# Design review: a minibinder against a peptidase C39 domain-containing protein

The target is a peptidase C39 domain-containing protein from Armatimonadota.

Target sequence: MRVLQAQPSSGFCGHRALERWMEEIKSPVKTRNEALAKLASRPLVSVDALSRSLSEVGVAHRVVSPELLNSETVPAILWLDRGHFVVVLSRSARGWIVFDPDDSEHSRSWSEDRLTAERGKLAIVR

Starting binder sequence: MKMTLDELRDRVDEMFEERAKDYNKSYNFFISEDENGDLDAELDAPDDEELKEAFKEIVKEYEESNR

None of these binders has been made or assayed; all structures and binding outcomes are predictions.

## S26G+D44N

By the model's reckoning, S26G+D44N binds about as well as the starting design. Binder loop residue S26 only grazes the target, while G26 makes a backbone hydrogen bond to target W79. On the binder's second strand, N44 keeps D44's hydrogen bond to the target K121 backbone, meets target W79, and replaces a like-charge approach to target D81 with a hydrogen bond. These attractive contacts bring no net gain, so the starting design remains the current lead.

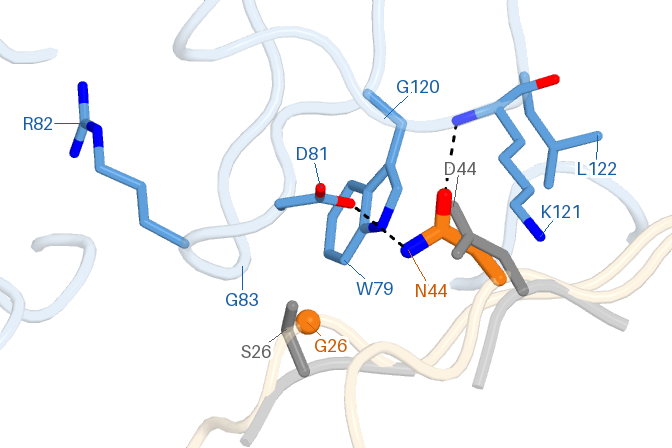
D44N and S26G, with old side chains in gray, new in orange, and target residues including W79, D81 and K121 in blue. These views use one predicted model apiece and draw its polar contacts as dashes; the discussion ignores those that don't recur across predictions.

## F29L+F30I

In the computational screen, F29L+F30I is predicted to weaken binding sharply. On the lead's first strand, F29 rests against target S46 and D48 and pairs its backbone with that of D48, while binder F30 covers target V47, D48, S51 and V63. The mutant cannot be placed reliably and is dropped. Smaller aliphatic side chains may fill this surface poorly, though the pair does not show which mutation matters.

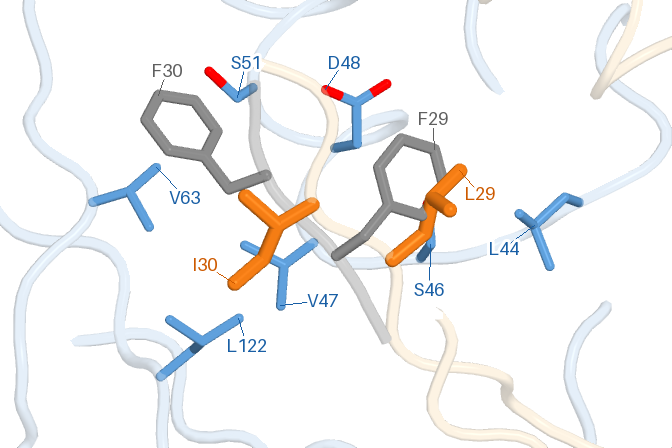
F29L and F30I with target S46, V47, D48, S51 and V63.

## R9E+F29Q

It seems from the prediction that R9E+F29Q binds far less strongly than the current lead. R9, on the binder's first helix, forms a salt bridge with target D48 and lies against target R52. Glutamate would face D48 with a like charge, and glutamine removes the binder's F29 ring. Either could explain why no dependable binding mode emerges, and neither is kept.

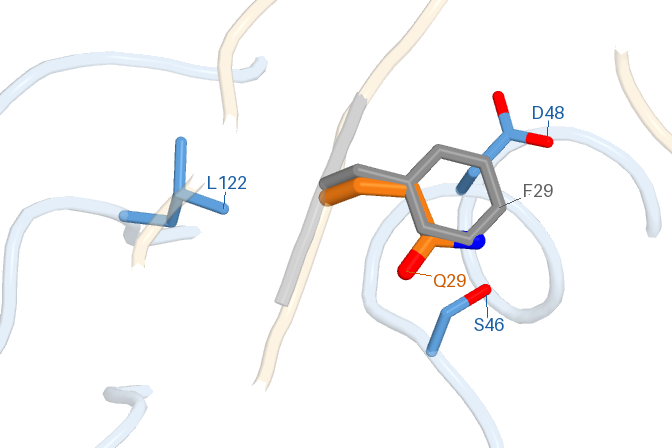
F29Q with target S46, D48 and L122.

## S26P+F30I

The binder carrying S26P+F30I roughly matches the current lead in predicted binding. Binder P26 settles against target R82 and G83, while I30 retains target D48 and V63 but loses V47 and S51. Isoleucine is thus tolerated at position 30, at least alongside proline, which casts suspicion on F29L in the earlier pair. The lead is unchanged.

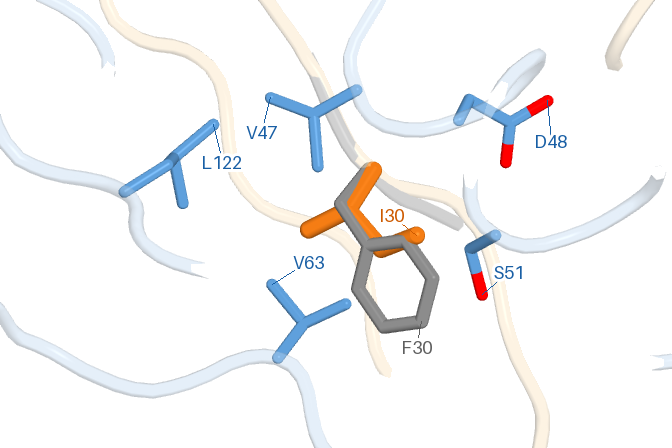
F30I with target V47, D48, S51 and V63.

## R9Y+N28M

The modelled complex with R9Y+N28M is far less tight than that with the current lead. Binder N28 nestles among target S46, V47, W79 and L122 and hydrogen-bonds to the V47 backbone. Methionine lacks that amide, and tyrosine cannot reproduce binder R9's salt bridge to target D48. With the mutant's placement uncertain, either loss is a plausible cause. Both mutations are discarded.

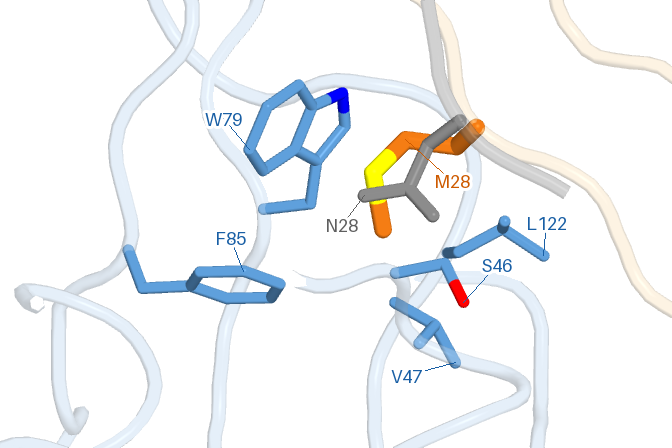
N28M, overlaid on the lead's pose, with target S46, V47, W79 and L122.

## D13R

Versus the current lead, D13R is expected to bind about equally well. D13, on the binder's first helix, only skims target S46 and R52. Arginine brings a positive charge near R52, and binder F30 loses contact with target D48. Neither change appears costly, suggesting a peripheral position. The lead keeps D13.

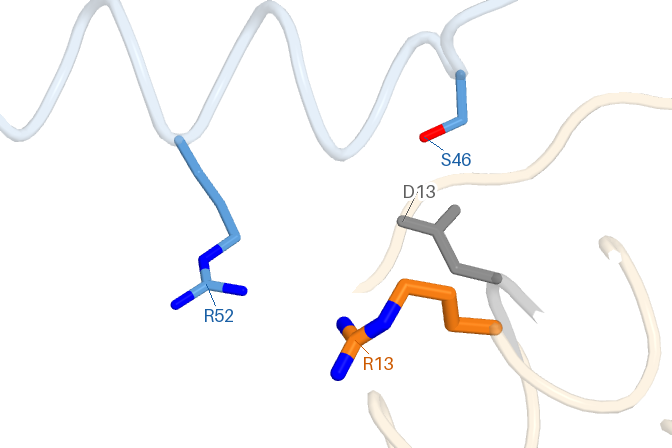
D13R with target S46 and R52.

## F29Q

The model rates F29Q alone a far weaker binder than the current lead. The ring that lay against target S46 and D48 is gone, and no convincing complex forms. This mutation is enough to account for the R9E+F29Q result, leaving the effect of R9E unknown. It is not kept.

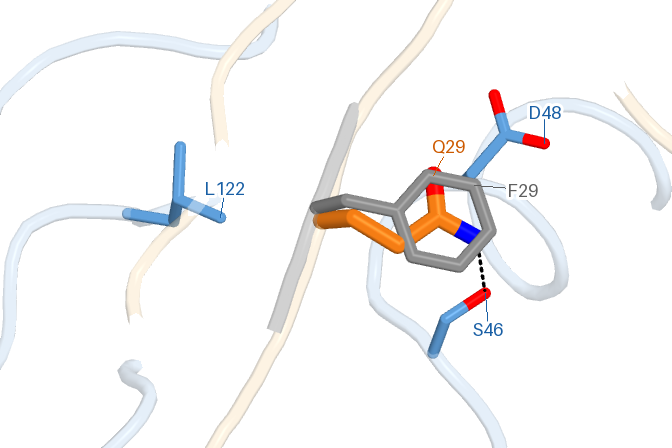
F29Q beside target S46, D48 and L122.

## F29L

The screen predicts that F29L weakens binding severely. Leucine is hydrophobic and could in principle make the same backbone hydrogen bond to target D48, yet the mutant has no well-defined position on the target. Hydrophobicity alone seems insufficient: the flat phenyl ring may help seat the binder's strand for pairing. F29 stays.

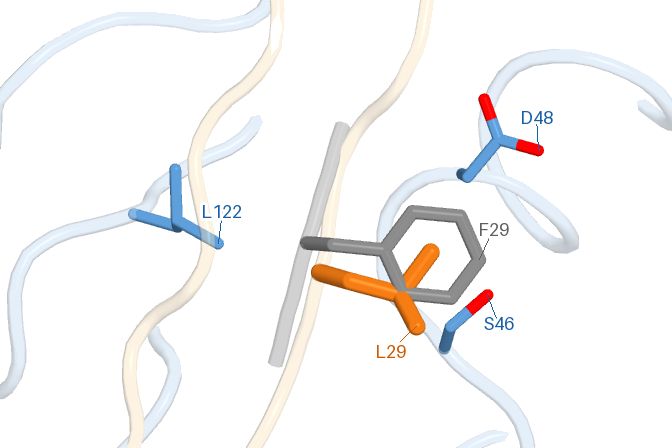
F29L with target S46, D48 and L122.

## R9Y+F29W

R9Y+F29W appears in the model to bind much less strongly than the current lead. Both original binder residues touch target D48, and no trustworthy arrangement is found once they are replaced. Tryptophan may be too bulky, but R9Y also removes a salt bridge, so this does not establish whether another aromatic could serve at position 29. The pair is set aside.

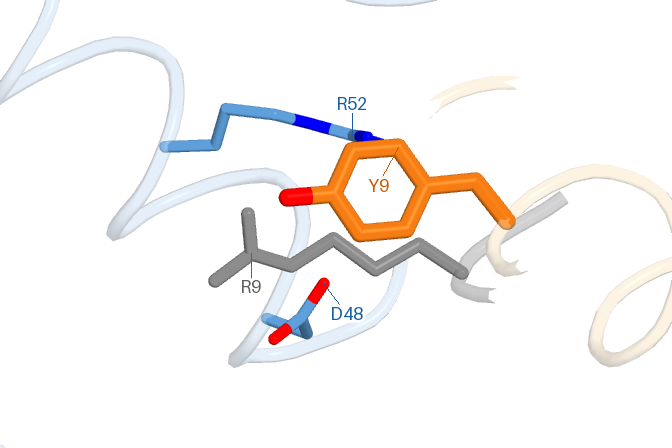
R9Y, overlaid on the lead's pose, with target D48 and R52.

## N28S

With N28S, the binder is about level with the current lead in computed binding. Serine preserves the hydrogen bond to the target V47 backbone and the contact with target W79, while giving up packing against S46, V47 and L122. Elsewhere, binder D10 gains a salt bridge to target R52. The hydrogen bond may matter more than bulk here, although the new bridge could be compensating. N28 is retained.

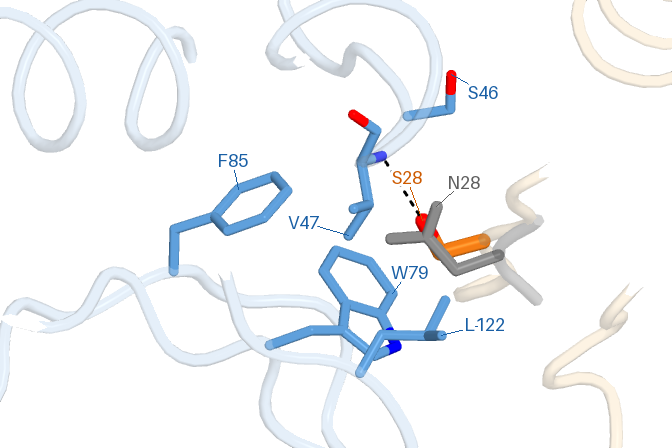
N28S with target S46, V47, W79 and L122.

## D44G

The D44G complex is predicted to be much looser than the current lead's. Glycine removes the binder's negative charge near target D81, but also the side chain at a position that contacts target K121 and hydrogen-bonds to its backbone. The model cannot position this mutant with confidence. Since asparagine is tolerated alongside S26G, the likely cost is lost contact or a more flexible strand, rather than lost charge. D44 stays.

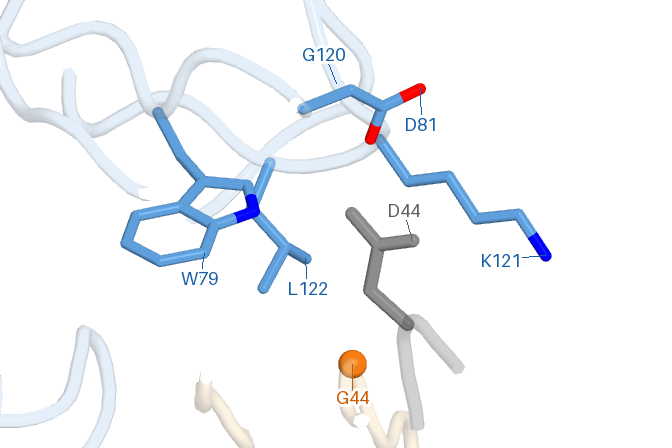
D44G with target W79, D81 and K121.

## R9K+F30D

Against the current lead, R9K+F30D is computed to bind worse. Lysine conserves the positive charge facing target D48, whereas aspartate replaces a ring that covers target V47 and V63 and adds an acid near D48. Chemistry points to F30D, but neither mutation is isolated and the bound geometry is unresolved. Neither goes forward.

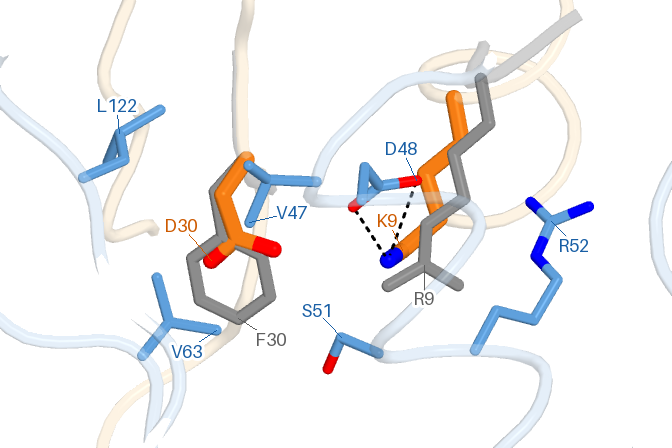
F30D and R9K with target V47, D48, R52 and V63.

## E53K

By the model's estimate, E53K is a stronger binder than the current lead. Position 53, on the binder's second helix, makes no lasting target contact with either side chain. A salt bridge appears between binder D10 and target R52, but it also appears with N28S without a net gain. The contacts therefore do not settle the cause; an indirect effect of making this acidic binder less negative is possible. E53K becomes the current lead.

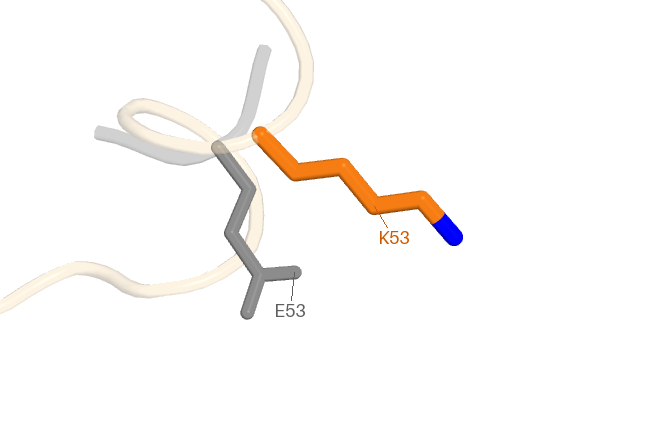
E53K, with no target residue close enough to draw.

## S26P+E42T

Added to the E53K lead, S26P+E42T is predicted to strengthen binding. In that lead, binder S26 touches target W79 and hydrogen-bonds to the target G83 backbone. Proline gives up the bond and lies against target W79, R82 and G83, perhaps stiffening the loop. Binder T42 contacts target L122 as E42 does, with an uncharged, branched side chain suited to a strand. S26P brings no gain when paired with F30I, so credit cannot be assigned to it alone. Both mutations are carried forward.

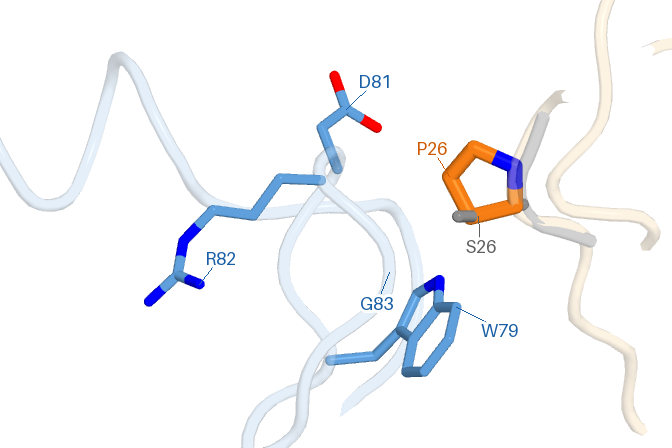
S26P with target W79, D81, R82 and G83.

## Y27I+N66H

The calculations suggest that Y27I+N66H binds more strongly than the current lead. Binder loop residue Y27 only brushes target W79, and I27 has no persistent target contact. Binder position 66, on the second helix, has none before or after. Binder D6 gains a backbone hydrogen bond to target R52, which may reflect a shift in seating, but direct contacts do not explain the gain. Both mutations join the lead.

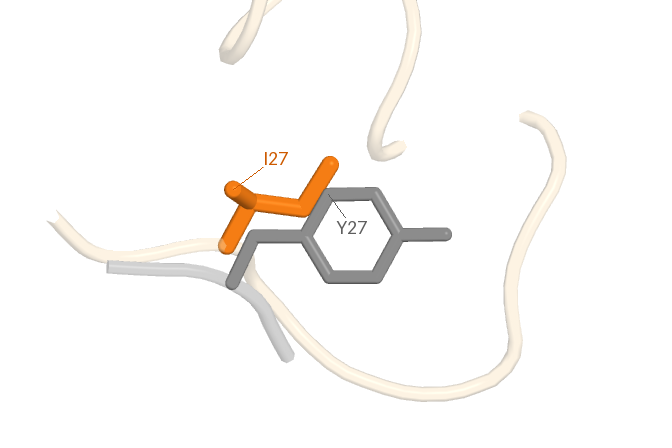
Y27I, with no target residue near enough to show.

## D6N+K25L

The binder carrying D6N+K25L falls short of the current lead in predicted binding. Binder N6 still touches target R52 but loses D6's salt bridge and backbone hydrogen bond to it. Binder L25 loses K25's salt bridge to target D81. Target W79 also loses its contact with binder P26 and its hydrogen bond with binder D44. These losses apparently outweigh removing an acid near target E56 and gaining contacts from binder P26 to target D81 and binder F30 to target L122. Neither mutation is adopted.

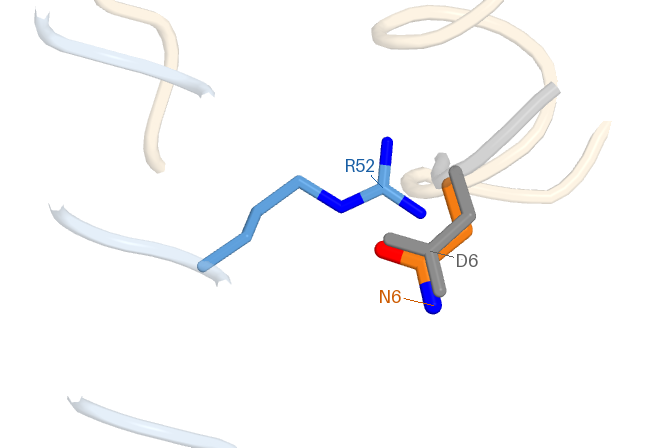
D6N with target R52.

## S26P+Y27I+E42T+E53K+N66H

The best design overall carries these mutations and is predicted to bind far better than the starting design, with a confidently modelled interface.

Final binder sequence: MKMTLDELRDRVDEMFEERAKDYNKPINFFISEDENGDLDATLDAPDDEELKKAFKEIVKEYEESHR

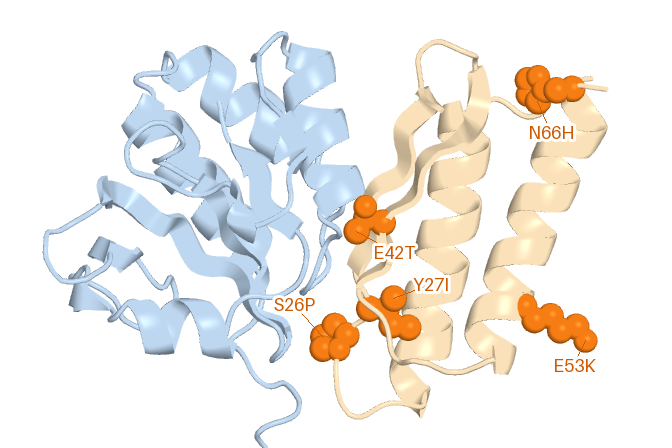
The whole final complex, with the target in pale blue, the binder in pale orange, and side chains that differ from the start as orange spheres.

## What the predictions favor

The predictions favor a binder strand whose backbone, at F29 and I31, hydrogen-bonds to target D48. Phenylalanine at binder position 29 is the clearest preference. Position 28 appears to suit a small hydrogen-bonding residue, asparagine or serine, facing the target V47 backbone, and position 30 a hydrophobe reaching target V63. Binder position 44 suits aspartate, or probably asparagine, beside target W79 and K121.

Around this core, the favored design pairs opposite charges: binder R9 with target D48, binder D6 and D10 with target R52, binder D13 and E17 with target R42, and binder K25 with target D81. Their individual worth is unproven, and D13 tolerates reversal in the starting design. On the binder, K53 improves predicted binding on its own, while P26 with T42, and I27 with H66, are supported only as pairs.

The predictions argue against leucine or glutamine at binder position 29 and glycine at 44. Less certainly, because the evidence comes from double mutants, they disfavor an acid at 30, methionine at 28, and removing the charges of D6 and K25 together.